# Varying a minibinder against an actinomycete dehydratase

The target was a dehydratase from Actinomycetes.

Target sequence: MKGEEGVTHARPAAAELVYAEDMHVGQQVELGSYEVTDADLVEFASAWDPQWFHVDSEAAEQGQFGGLIASGIHTLAILTRLTFEAVGYRWAMIAGRGFKELRFPRPVRPGDVLTGEVVLSDIAFDDRERALVTTQSTLVEQHGRPVLTVQLEAYVRARPQ

Starting binder sequence: SDMEQAEDDLEFDLNEMGTVMRMLQKMLDALPDSDDEGIAERREKLQEMLEFAQKTYDEVLAEYEALRAAMQ

Here is the predicted structure of the unmutated complex.
Amino acid sequence: MKGEEGVTHARPAAAELVYAEDMHVGQQVELGSYEVTDADLVEFASAWDPQWFHVDSEAAEQGQFGGLIASGIHTLAILTRLTFEAVGYRWAMIAGRGFKELRFPRPVRPGDVLTGEVVLSDIAFDDRERALVTTQSTLVEQHGRPVLTVQLEAYVRARPQ
Amino acid sequence: SDMEQAEDDLEFDLNEMGTVMRMLQKMLDALPDSDDEGIAERREKLQEMLEFAQKTYDEVLAEYEALRAAMQ
């Protein structure tokens, strides 16, 4: 059975890119979904954030969270994946700058299905043929409760002259 | 209870914010000791993110302490 074609990670041709002038404040990107599993949760945290309630199911069940919970770093990685899949890797990105606000309102648990949205909240052109783009990103679980909110900043190329 | 759930959620938020702050500090500590303008700019940006994260952490901690006081 033929599998689905994945999204290519190859650098898009310049004519295919979305430049800062092609974006607008208030623009909304609806994200796809990601199902969280015990195995993925433990695999990520074992490498990157091996706190016991992220990696040890038995200990986590007896702790304050009542079971395994995802590392917040993993949840940020999921946001990144879903964002760039949604835009087809076409944003003419230069580099991320950082975050201004970051909250983890609720734990993510095995079996959760995460989705969300990204809203462009500011686009500020400078004299270096780029714009600082600010986004407000929210991930929610299957009942619509937030698990991650973050305001991110990144430089996006202005259209070449 | 709703208050116990809120307490757990705030504890989780604090823990995960703490993890982010630790990672930022490690990144800051790993920068070369250099006068290079690019390195100085990165140091400043990491310091700004750490300061913002600390401010947010302190705000969440204050909310957590207020909740705990109300639960007694």

Every structure and every effect on binding described here was computed rather than measured.

## The middle of helix 1

The first variant, Met17→Phe, replaced a binder side chain that lay against the target's Leu102 and Phe104. It was a far poorer predicted binder than the starting design, which remained the baseline. No reliable bound pose emerged, so it is only an inference that a rigid ring fitted badly where the flexible methionine had been.

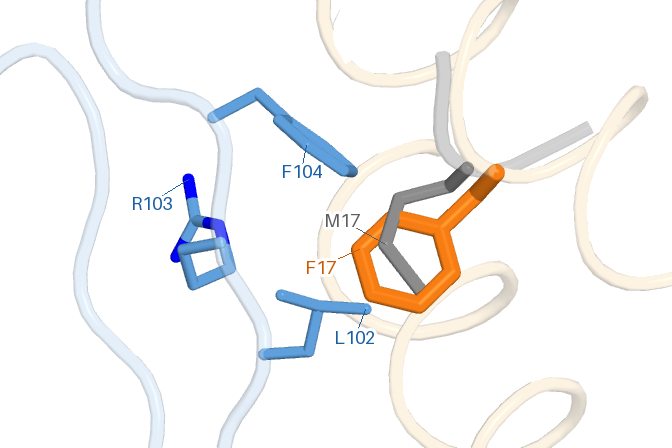
Met17→Phe beside target Leu102, Arg103 and Phe104, with the old side chain gray, the new one orange and the target's residues blue. Throughout, dashed lines are the polar contacts of just the one model drawn; the description keeps to bonds found in a majority of the models.

Glu16→Lys reversed the neighboring charge. The glutamate hydrogen-bonded to the target's His54 and the backbone of Gly72 and rested against Phe104, while sitting near the negatively charged Asp49. Predicted binding was greatly reduced, and the binder could not be placed with confidence. Lysine's side chain cannot accept hydrogen bonds, which probably mattered more than any relief of repulsion.

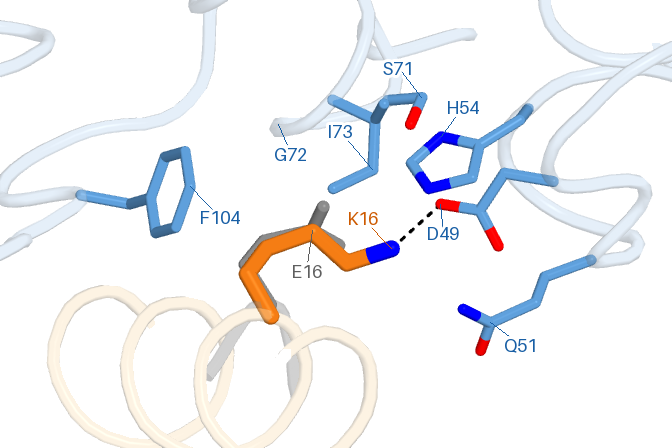
Glu16→Lys among target residues including Asp49, His54, Gly72 and Phe104.

## The outer reaches of the interface

Gln5→Tyr put a ring near the beginning of helix 1, where glutamine only grazed the target's Arg106. Predicted binding was essentially unchanged, and the baseline stood. The tyrosine found no steady partner, suggesting that this position lay too far out to contribute much.

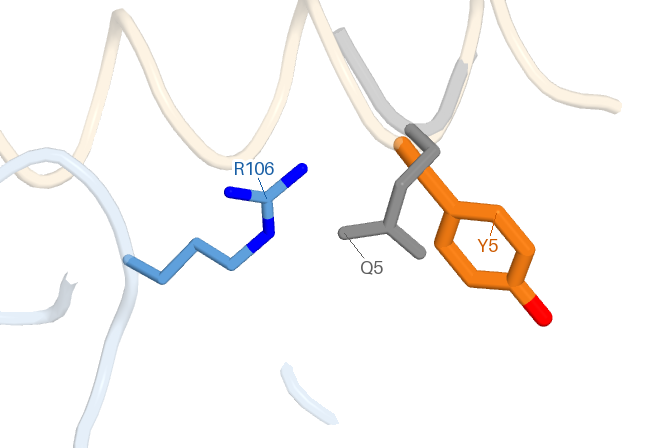
Gln5→Tyr shown with target Arg106.

On helix 2, Val60→Arg replaced a small hydrophobic residue that leaned on the target's Arg103. The result was a predicted loss. The new arginine brought its positive charge close to that of Arg103, and repulsion may have shifted the binder, since its Leu24 and Ala53 lost contact with target Phe99 and its Glu11 lost a hydrogen bond to target Gln64.

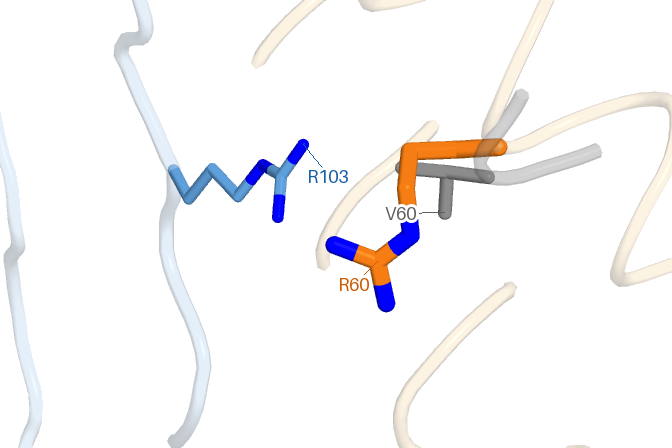
Val60→Arg shown with target Arg103.

Asp8→Ile removed a charge from helix 1, where aspartate made only glancing contact with Gln64 and Phe65 in a target loop. This variant was predicted to bind better and became the baseline. Isoleucine settled against Phe65, and covering that aromatic ring with a nonpolar side chain apparently outweighed the loss of the hydrogen bond between binder Glu11 and target Gln64.

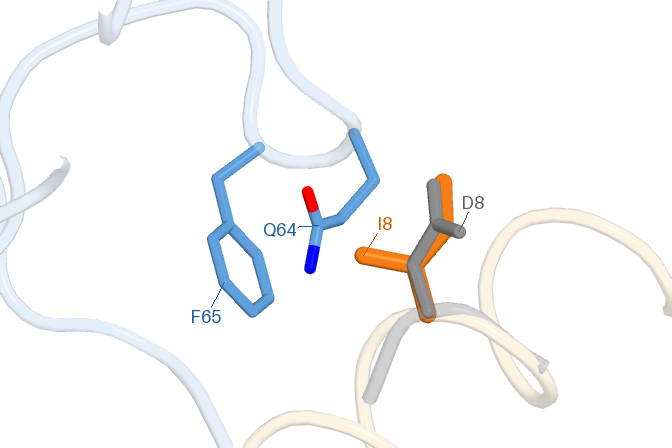
Asp8→Ile beside target Gln64 and Phe65.

Asp9→Ile made the same exchange one residue along. In the new baseline, this aspartate lightly brushed the target from Phe104 through Pro107. A large predicted loss followed, with isoleucine only skimming Pro105 and Arg106. Such faint contacts do not explain the size of the effect, although Asp9 had formed a salt bridge with Arg106 in the starting design, so its charge may still have mattered.

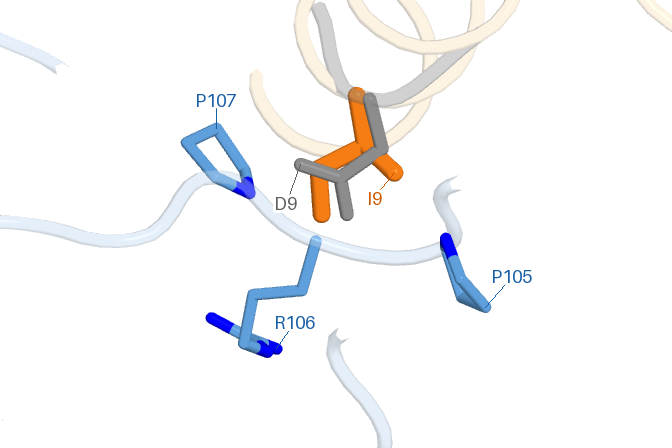
Asp9→Ile beside target Pro105, Arg106 and Pro107.

## The target's strand and the polar site beside it

Thr56→Phe enlarged a helix 2 residue that rested against Arg103 on the target's strand. The variant was a poorer predicted binder and was set aside. The ring lay against target Lys100 and Glu101 instead, while binder Glu63 gained a salt bridge with Arg103. A bulky hydrophobic group was probably a poor match for this charged stretch.

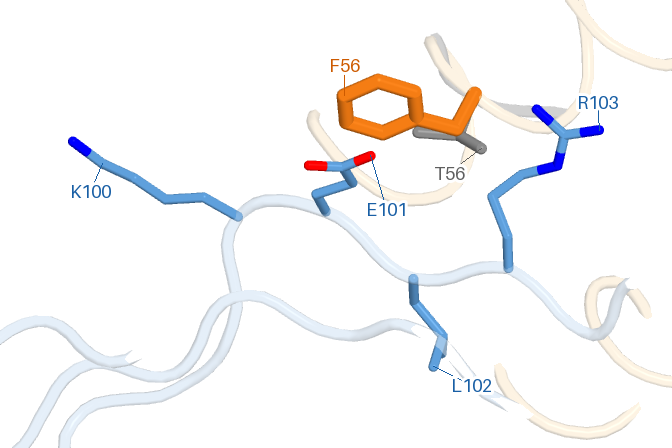
Thr56→Phe along target Lys100, Glu101, Leu102 and Arg103.

Glu16→His returned to the helix 1 glutamate that hydrogen-bonded to target His54 and the Gly72 backbone. The substitution was predicted to diminish binding sharply. Histidine still touched Gly72 and Phe104 and found a hydrogen bond to the target's Ala70 backbone, but both original hydrogen bonds were gone. The site seemed to need the particular geometry of the carboxylate, beyond simply a polar group.

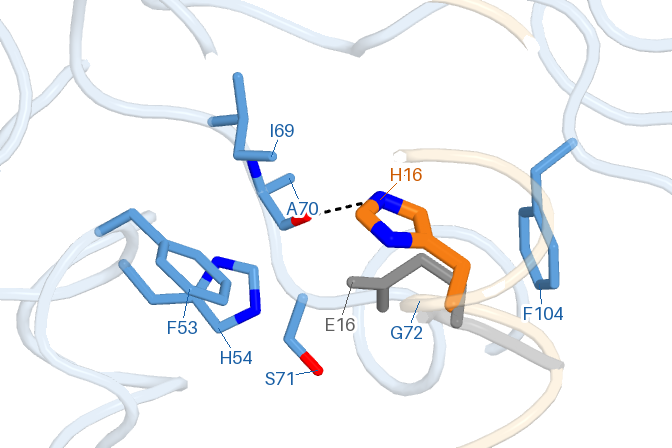
Glu16→His among target residues including His54, Ala70, Gly72 and Phe104.

A turn earlier on that helix, Asp13→Ile replaced a residue that nestled against target Arg103 and Phe104, forming a salt bridge with the former and a hydrogen bond to the backbone of the latter. Predicted binding was reduced. Isoleucine, which can make neither bond, kept only a marginal contact with Phe104. Binder Glu16 also packed less closely with target Gly72, and binder Val60 left Arg103, suggesting that the aspartate had helped position both helices.

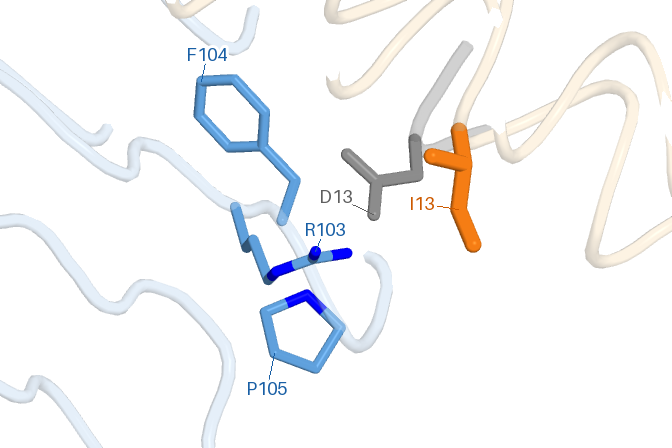
Asp13→Ile beside target Arg103, Phe104 and Pro105.

Ala53→Phe added bulk on helix 2, where the alanine's methyl group met target Phe99. This variant was predicted to bind worse. The ring reached target Leu102 as well as Phe99, but binder Leu24 lost its contact with Phe99, and binder Thr56 its contact with Arg103. The larger residue may have propped the binder away from the strand.

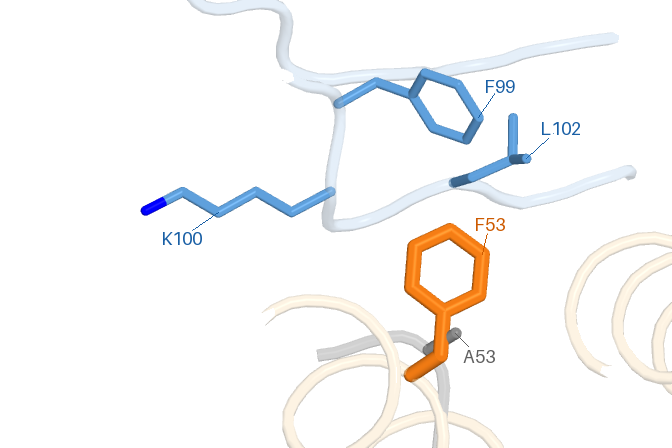
Binder Ala53→Phe beside target Phe99, Lys100 and Leu102.

## The aromatic loop and the face of the strand

Ile8→Met exchanged the branched binder side chain covering target Phe65 for a longer, more flexible one. There was no appreciable change in predicted binding, so isoleucine stayed. Methionine covered the same ring, which suggested that nonpolar character counted for more here than exact shape.

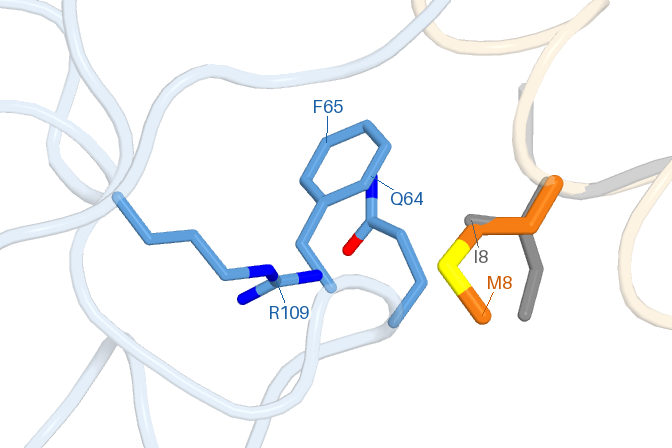
Ile8→Met shown with target Gln64, Phe65 and Arg109.

Thr56→Ile kept the branching of the binder threonine beside target Arg103 but removed its hydroxyl. The outcome was a predicted loss. Isoleucine contacted target Glu101 and Leu102, and binder Glu63 again paired with Arg103. Both hydrophobic replacements had thus given up threonine's own contact with Arg103, so a small polar residue seemed better suited to this spot.

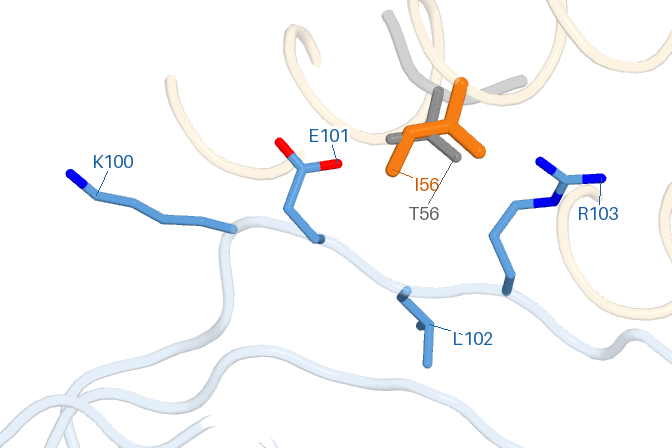
Thr56→Ile along target Lys100, Glu101, Leu102 and Arg103.

Phe12→Tyr added a hydroxyl to a helix 1 ring surrounded by the target's Phe65, Ile69, Phe104, Arg106 and Pro107. It was predicted to boost binding and joined Ile8 in the baseline. Tyrosine kept all those contacts and hydrogen-bonded to the backbone of target Ala70, while binder Glu16 gained contact with target Ser71, and binder Thr19 with target Ile73. The likely benefit was a new polar bond at no cost to the aromatic packing.

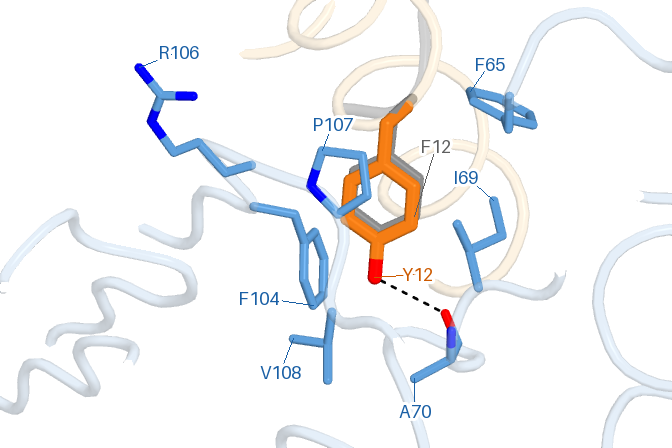
Phe12→Tyr among target residues including Phe65, Ile69, Ala70, Phe104 and Pro107.

Val20→Gly removed the helix 1 side chain that sat among target Phe99, Leu102 and Phe104. The variant was predicted to bind far worse, and its placement on the target was uncertain. Glycine probably left this hydrophobic patch uncovered, and its flexibility may also have weakened the helix.

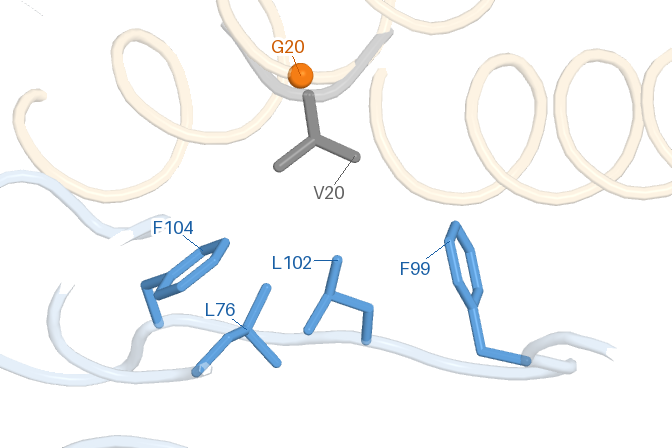
Val20→Gly laid onto the earlier design's pose, with target Leu76, Phe99, Leu102 and Phe104.

Glu16→Leu put a nonpolar residue of similar size in place of the binder glutamate, which lay near target Asp49, touched Ser71 and Phe104, and still bonded to His54 and Gly72. The predicted loss was large, with no trustworthy pose to inspect. As with lysine and histidine, the simplest reading was that the carboxylate's hydrogen bonds were worth more than the cost of a nearby like charge.

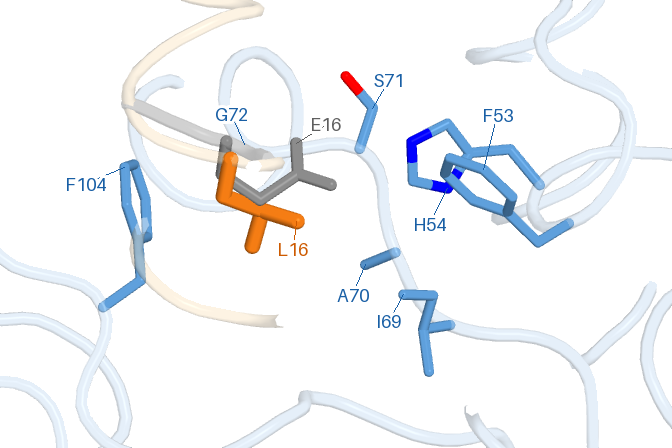
Glu16→Leu shown with target residues including His54, Ser71, Gly72 and Phe104.

## Around the hydrophobic patch

Lys45→Ser shortened a helix 2 residue that lay against target Arg97, with their positive charges close together. Predicted binding was improved, and serine was carried into the baseline. It made only slight contact with Arg97. Elsewhere, binder Glu41 gained a salt bridge with target Arg128, and binder Met17 lost contact with target Phe104. Relief of repulsion was the likely cause, perhaps helped by the new ion pair.

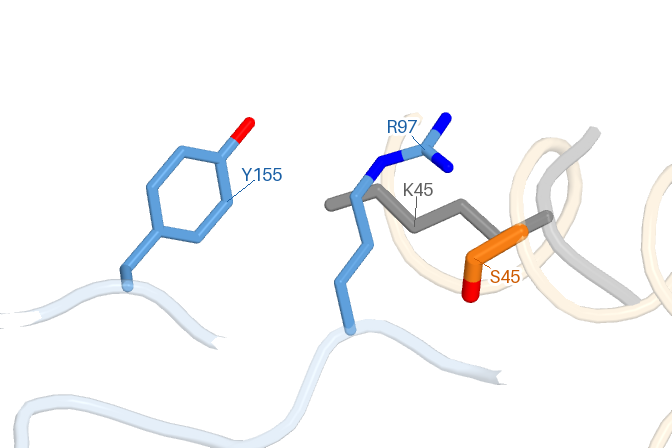
Lys45→Ser shown with target Arg97 and Tyr155.

Met17→Leu altered the binder methionine that now rested on target Leu102 and Arg103. The variant was predicted to bind about as well as the baseline, which kept methionine. Leucine touched Leu102 and Phe104, trading one neighbor for another. Taken with the phenylalanine result, this suggested room for a medium aliphatic side chain but not for an aromatic ring.

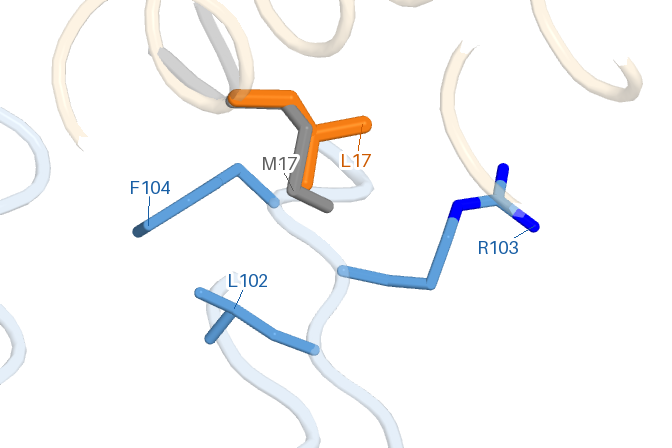
Met17→Leu beside target Leu102, Arg103 and Phe104.

Met23→Phe introduced a ring farther along helix 1, where methionine by now scarcely reached target Ile73. Predicted binding was effectively unchanged, and the substitution was not kept. Phenylalanine made no lasting contact with the target, so this position probably carried little of the interface.

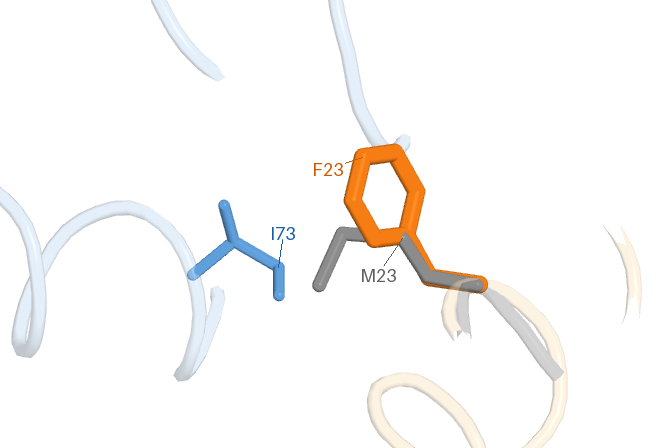
Met23→Phe shown with target Ile73.

## The interface as a whole

The best design of the series combined Asp8→Ile, Phe12→Tyr and Lys45→Ser. It was a far better predicted binder than the start, and its interface was modelled with confidence.

Final binder sequence: SDMEQAEIDLEYDLNEMGTVMRMLQKMLDALPDSDDEGIAERRESLQEMLEFAQKTYDEVLAEYEALRAAMQ

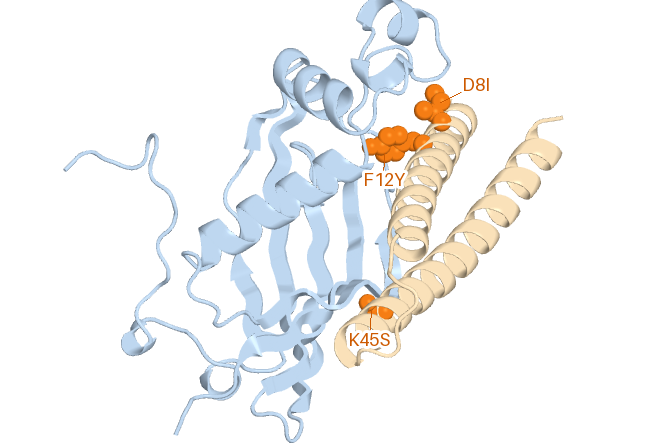
The whole final complex, with the target pale blue, the binder pale orange and the side chains that differ from the start as orange spheres.

The predictions favored a binder whose first helix combined hydrophobic packing with precisely placed acids. On the nonpolar side, they preferred isoleucine or methionine at position 8 against target Phe65, methionine or leucine at 17 against target Leu102, and valine at 20 in the patch formed by target Phe99, Leu102 and Phe104. Tyrosine at 12 supplied both a well-enclosed ring and a hydrogen bond to the target's Ala70 backbone. The binder acids worth keeping were Glu16, bonded to target His54 and Gly72; Asp13, bonded to target Arg103 and Phe104; and Asp9, which paired with target Arg106 in the final model.

On helix 2, the predictions favored compact residues along the target's strand: Ser45, Ala53, Thr56 and Val60. They argued against positive charges next to target Arg97 or Arg103, against phenylalanine at binder positions 17, 53 and 56, and against glycine at 20. Replacing an acid with a hydrophobic residue gave a predicted gain only at position 8, where the acid had no polar partner and an aromatic surface lay within reach.